User: What is the target, and where does the binder sit?

Advisor: It is an HTH arsR-type domain-containing protein from the Parcubacteria group. The modelled site spans helices and neighbouring strands and loops. All structures and outcomes here come from computation, not experiment.

User: The target is MSKHWVNIFKALGNINRIKIITMLVSGKSMTVTEISQEIKVSLKSTSRHLFILKNMELLESEGKNGHVFYSINKNAPVDFKQAIKLFC
The starting antibody Fv is VH: QVQLPESGPRLVKPSETLSLTCSVSGESISSEFYFWTWIRQHPGKGLEWIGNIDFLGNTDYSPSLKTRLTISIDTSKNQFYLRLNSATAADTAVYYCAREQFGGGGSIGSPHQMTVWGQGTTVTVSS VL: DIVMTQSPLSLPVTPGEPASISCRSSQSVLEGPNISFLDWYLQKPGQSPQLLIYLASNRDSGVPDRFSGSGSGTYFTLKISRVEAEDVGVYYCMQDLQDPYTFGQGTKVEIK

Does heavy F35->L/G106->D/H112->W improve affinity?

Advisor: No, predicted affinity is steady, so the start remains the running best. I number each chain sequentially and label binder residues heavy or light; the rest are the target's. Heavy L35 loses L43, while heavy W112 trades R48 for S47 and a hydrogen bond to the K44 backbone. Heavy D106 makes no stable contact. Gains and losses may cancel.

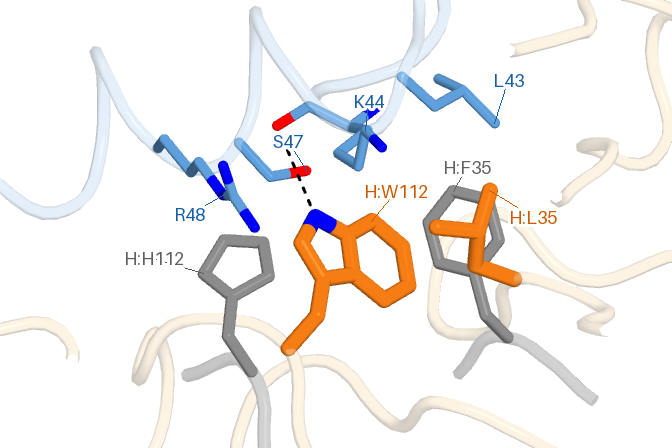
Heavy H112->W/F35->L near L43, K44, S47 and R48, with old side chains gray, new ones orange and target residues blue. Throughout, dashed lines are the polar contacts of just the one model drawn; a bond that most other predictions lack is treated as absent in the text.

User: Does heavy D54->L/light D99->V push affinity up or down?

Advisor: Down, in the prediction. Light V99 in CDR-L3 gives up a salt bridge to K44, and heavy L54 only grazes T33 and L43. The lost charge pair may matter, although heavy E100 forms another with K44.

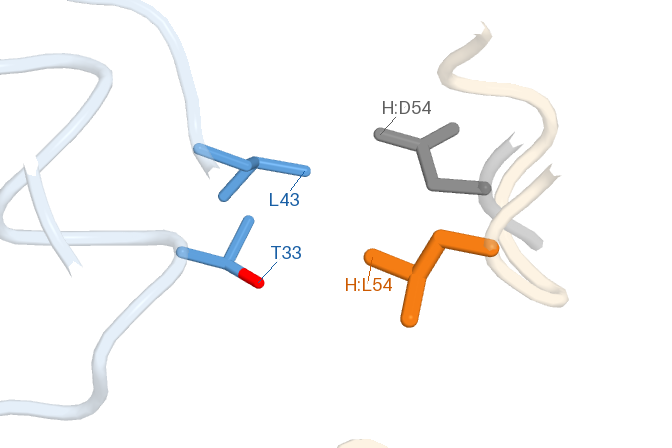
Heavy D54->L near T33 and L43.

User: With light E31->D/G32->E, should we expect improvement?

Advisor: No, expect a decline. In CDR-L1, the shorter light D31 loses the R17 salt bridge and most contact with I52. Light E32 pairs with K10, apparently without compensating.

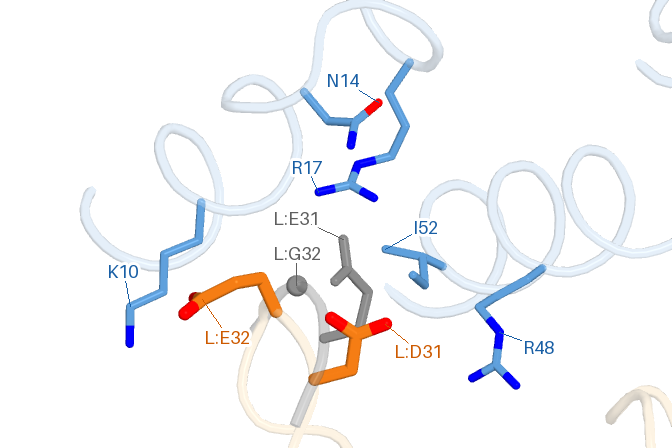
Light E31->D/G32->E near K10, R17 and I52.

User: Would skipping heavy D54->A/N58->D mean missing a better binder?

Advisor: Yes, it is predicted to bind better and becomes the running best. Within CDR-H2, packing against L43 shifts from heavy position 54 to heavy D58. Heavy F102 gains V32, while heavy D60 loses its K44 salt bridge. Neither swap can be credited alone.

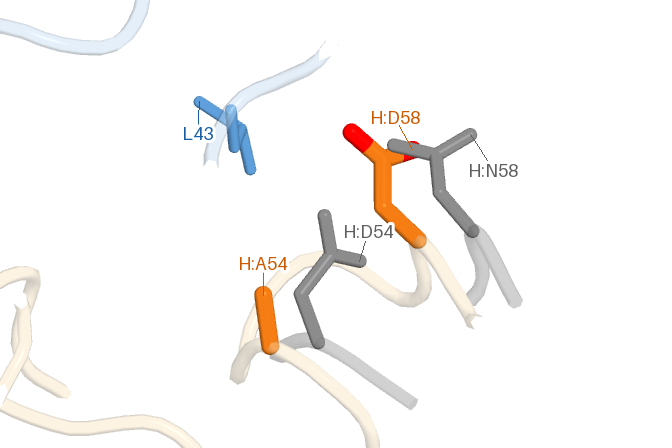
Heavy D54->A/N58->D near L43.

User: Does adding heavy E100->P/G106->D improve affinity?

Advisor: No, predicted affinity drops. Both CDR-H3 positions had only marginal contacts, but heavy G103 now loses its backbone hydrogen bond to S47, and heavy D58 and heavy F102 leave L43. Proline may distort the loop.

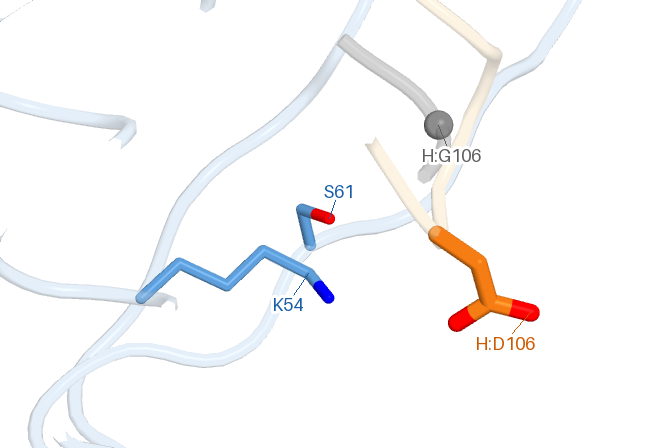
Heavy G106->D near K54 and S61.

User: Which way does heavy F102->P/G106->E/P111->V move affinity?

Advisor: Down, as modelled. The heavy F102 ring lay against V32, L43 and S47, and proline holds none of them, a plausible cause. Heavy V111 retains F51, while heavy E106 finds no lasting partner.

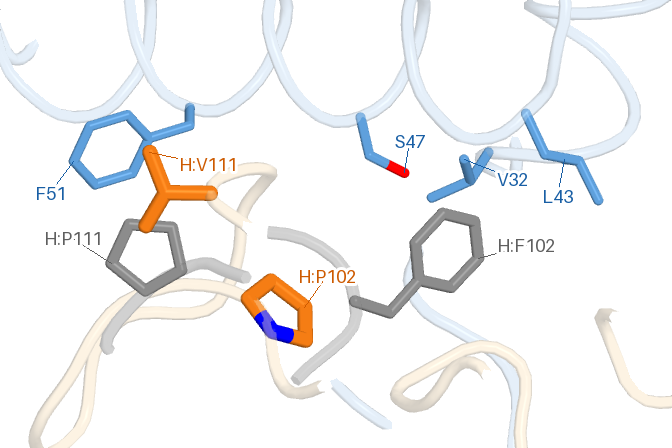
Heavy F102->P/P111->V near V32, L43, S47 and F51.

User: Should we expect a gain from light E31->T/L55->V?

Advisor: No, expect weaker binding. Light T31 keeps I52 and light V55 keeps F51, but neutral threonine cannot form the R17 salt bridge. Both mutants lacking that bridge decline, suggesting that glutamate's charge and reach matter.

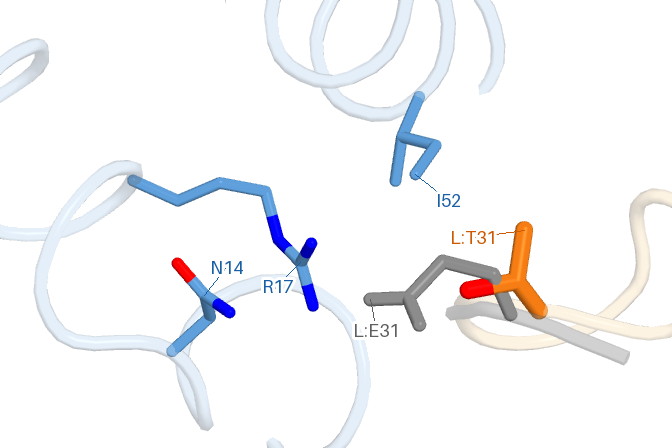
Light E31->T near N14, R17 and I52.

User: If I pass over heavy F33->Y/heavy F55->Y/light D96->S, do I miss a better binder?

Advisor: Yes, predicted binding improves, making this the running best. Heavy Y33 in CDR-H1 preserves the ring's packing and adds hydrogen bonds to the K64 and G66 backbone, presumably through its hydroxyl. Heavy Y55 still skims H67, and light S96 keeps the backbone bond to R48. Light N34 also gains a hydrogen bond to N55, so the benefit may be shared.

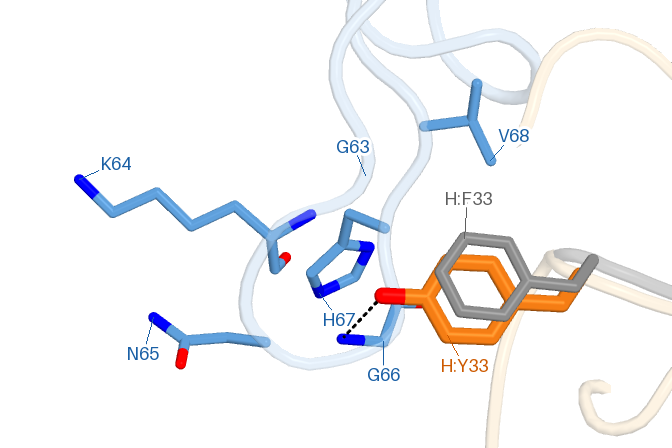
Heavy F33->Y near G63, K64, G66 and V68.

User: Does heavy G109->D/light L97->I raise affinity?

Advisor: Yes, computed affinity rises, and this becomes the running best. Where glycine merely brushed F51, heavy D109 forms a salt bridge with K54. Light I97 retains the backbone bond to R48, and heavy P111 gains S47 and R48. The charge pairing is a likely contributor, though it is not isolated.

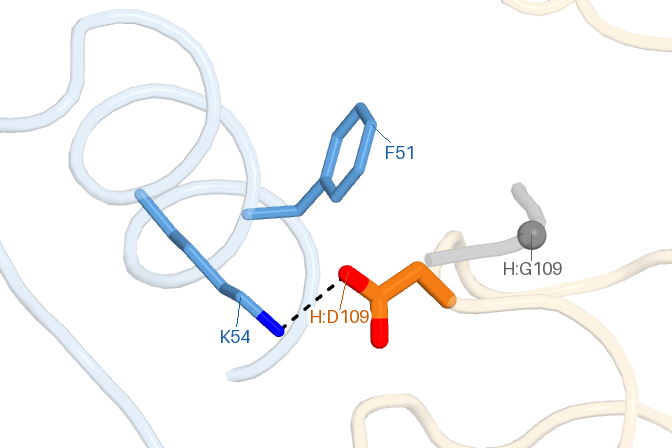
Heavy G109->D near F51 and K54.

User: Does heavy S31->T/light P33->R send affinity up or down?

Advisor: Down, by prediction. Heavy T31 gains a hydrogen bond to the G66 backbone, but light R33 loses proline's packing against K10 and A11. A long, positive side chain may fit poorly beside that lysine.

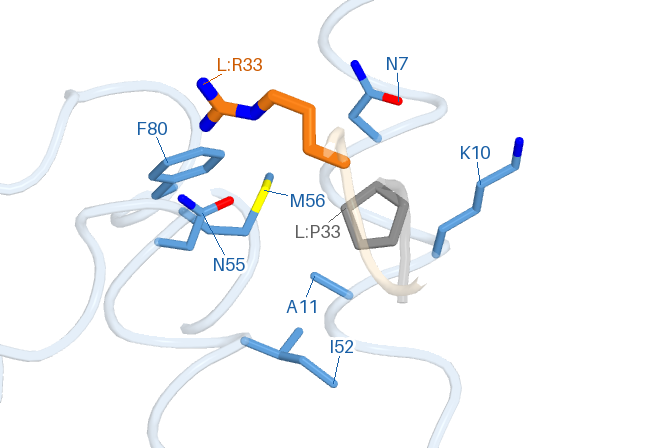
Light P33->R near N7, K10, A11 and M56.

User: If we introduce heavy Y33->W/P111->E, should the binder improve?

Advisor: No, expect a large decline. Heavy W33 loses V68 and bonds to the backbone of H67 instead of G66. Heavy E111 hydrogen-bonds to S47 but leaves R48. Extra bulk at one position and lost rigidity at the other could both hurt.

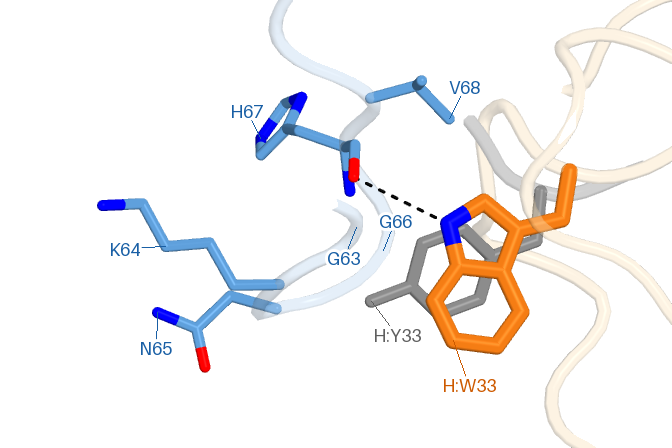
Heavy Y33->W near G63, G66, H67 and V68.

User: Would omitting heavy E32->R/F102->Y cost us a better binder?

Advisor: No, predicted binding falls sharply. Heavy R32 bonds to H67 but loses glutamate's hydrogen bonds to T33, G66 and V68. Heavy Y102 gains a bond to T33 while losing packing against S47. Charge reversal or crowding may unsettle CDR-H1, whose neighbouring residues also lose G66 contacts.

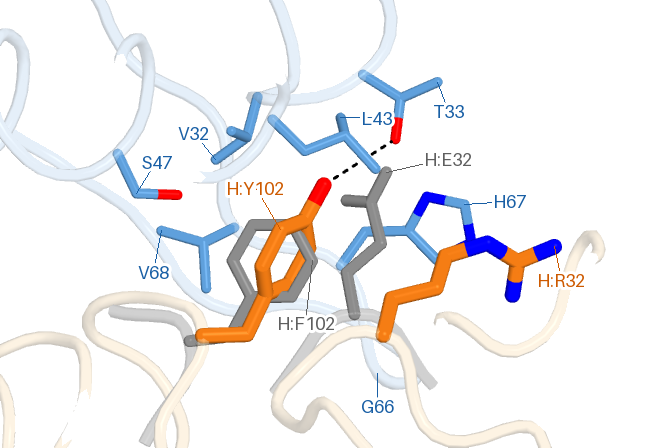
Heavy E32->R/F102->Y near T33, S47, G66, H67 and V68.

User: Is affinity better with heavy P111->A/light I35->L?

Advisor: No, modelled affinity drops. Heavy P111 nestled against S47, R48 and F51, whereas alanine scarcely reaches F51. The heavy D109 salt bridge also disappears. Light L35 adds N55, seemingly too little to compensate.

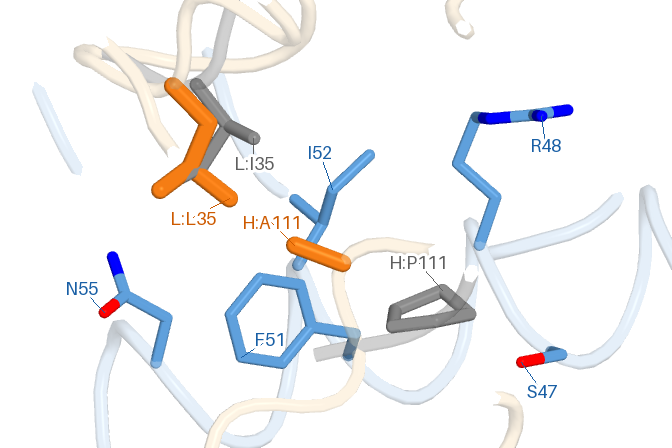
Heavy P111->A/light I35->L near S47, R48, F51, I52 and N55.

User: Is it up or down for heavy S31->I/light F37->M?

Advisor: Far down, in the prediction. Light M37 loses the ring's packing against R48 and I52, and heavy I31 retains little contact with G66. Flexible methionine may be a poor substitute for a flat aromatic face, though either swap could be responsible.

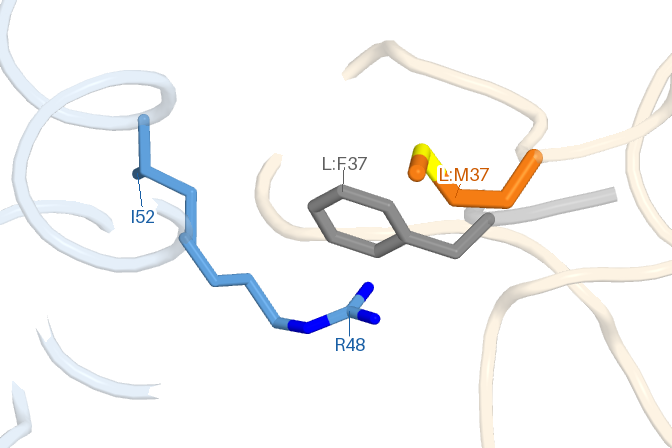
Light F37->M near R48 and I52.

User: Should heavy E32->D/G104->A bring an improvement?

Advisor: No, expect no meaningful change, so the running best stands. Heavy D32 keeps G66 and bonds to H67, while losing the T33 and V68 bonds, which therefore seem dispensable here. Heavy A104 stays peripheral, like the glycine.

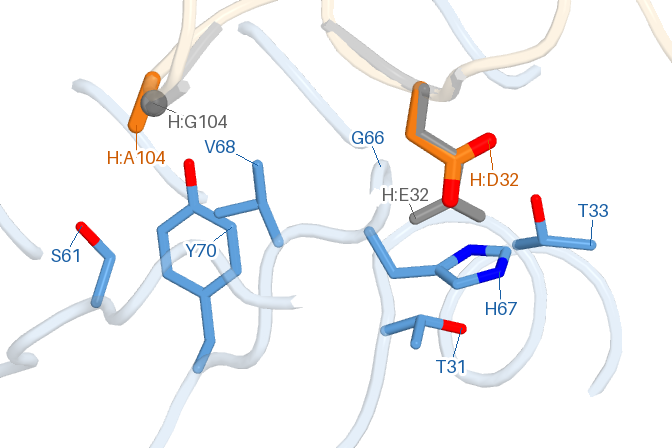
Heavy E32->D/G104->A near T33, G66, H67, V68 and Y70.

User: Would leaving out heavy E100->W/light L55->F mean missing a better binder?

Advisor: No, it is predicted to bind far worse. Heavy W100 loses a faint K44 contact, and light F55 still meets F51. Elsewhere, heavy N52 loses K44, heavy F102 loses V32 and heavy S110 loses F51. The larger rings may displace neighbours, but their own contacts don't explain so large a drop.

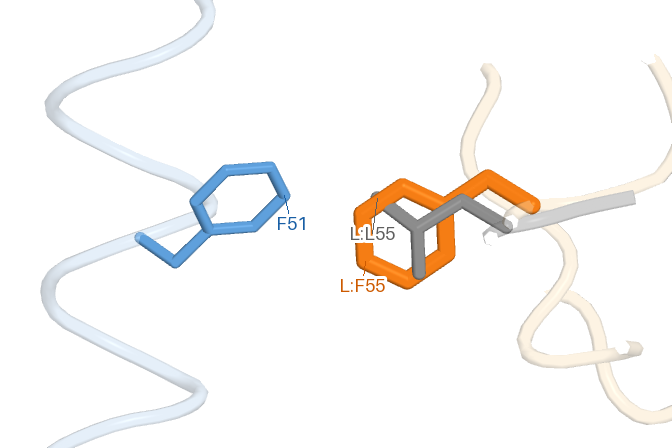
Light L55->F near F51.

User: Which design is best overall?

Advisor: The one carrying heavy F33->Y/D54->A/F55->Y/N58->D/G109->D and light D96->S/L97->I. It is predicted to bind far better than the start, with a confidently modelled interface.

Its sequence is VH: QVQLPESGPRLVKPSETLSLTCSVSGESISSEYYFWTWIRQHPGKGLEWIGNIAYLGDTDYSPSLKTRLTISIDTSKNQFYLRLNSATAADTAVYYCAREQFGGGGSIDSPHQMTVWGQGTTVTVSS VL: DIVMTQSPLSLPVTPGEPASISCRSSQSVLEGPNISFLDWYLQKPGQSPQLLIYLASNRDSGVPDRFSGSGSGTYFTLKISRVEAEDVGVYYCMQSIQDPYTFGQGTKVEIK

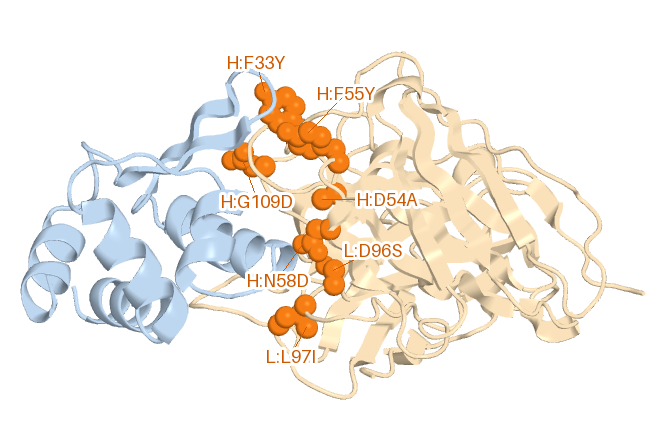
The whole final complex, with the target pale blue, the binder pale orange and side chains that differ from the start as orange spheres.

User: What does this target want from a binder?

Advisor: The predictions favor acids facing its basic residues: light E31 at R17, light D99 at K44 and heavy D109 at K54. They favor aromatic packing from heavy F102 against V32, L43 and S47, from light F37 against R48 and I52, and from heavy Y33, which also hydrogen-bonds to the G66 backbone. Compact prolines suit heavy 111 and light 33, while heavy A54 with heavy D58 suits the surface around L43.

They disfavor mutants that strip those charges or rings, put arginine at heavy 32 or light 33, or put proline or tryptophan at heavy 100. Every mutant combines swaps, so each preference for a single position remains an inference.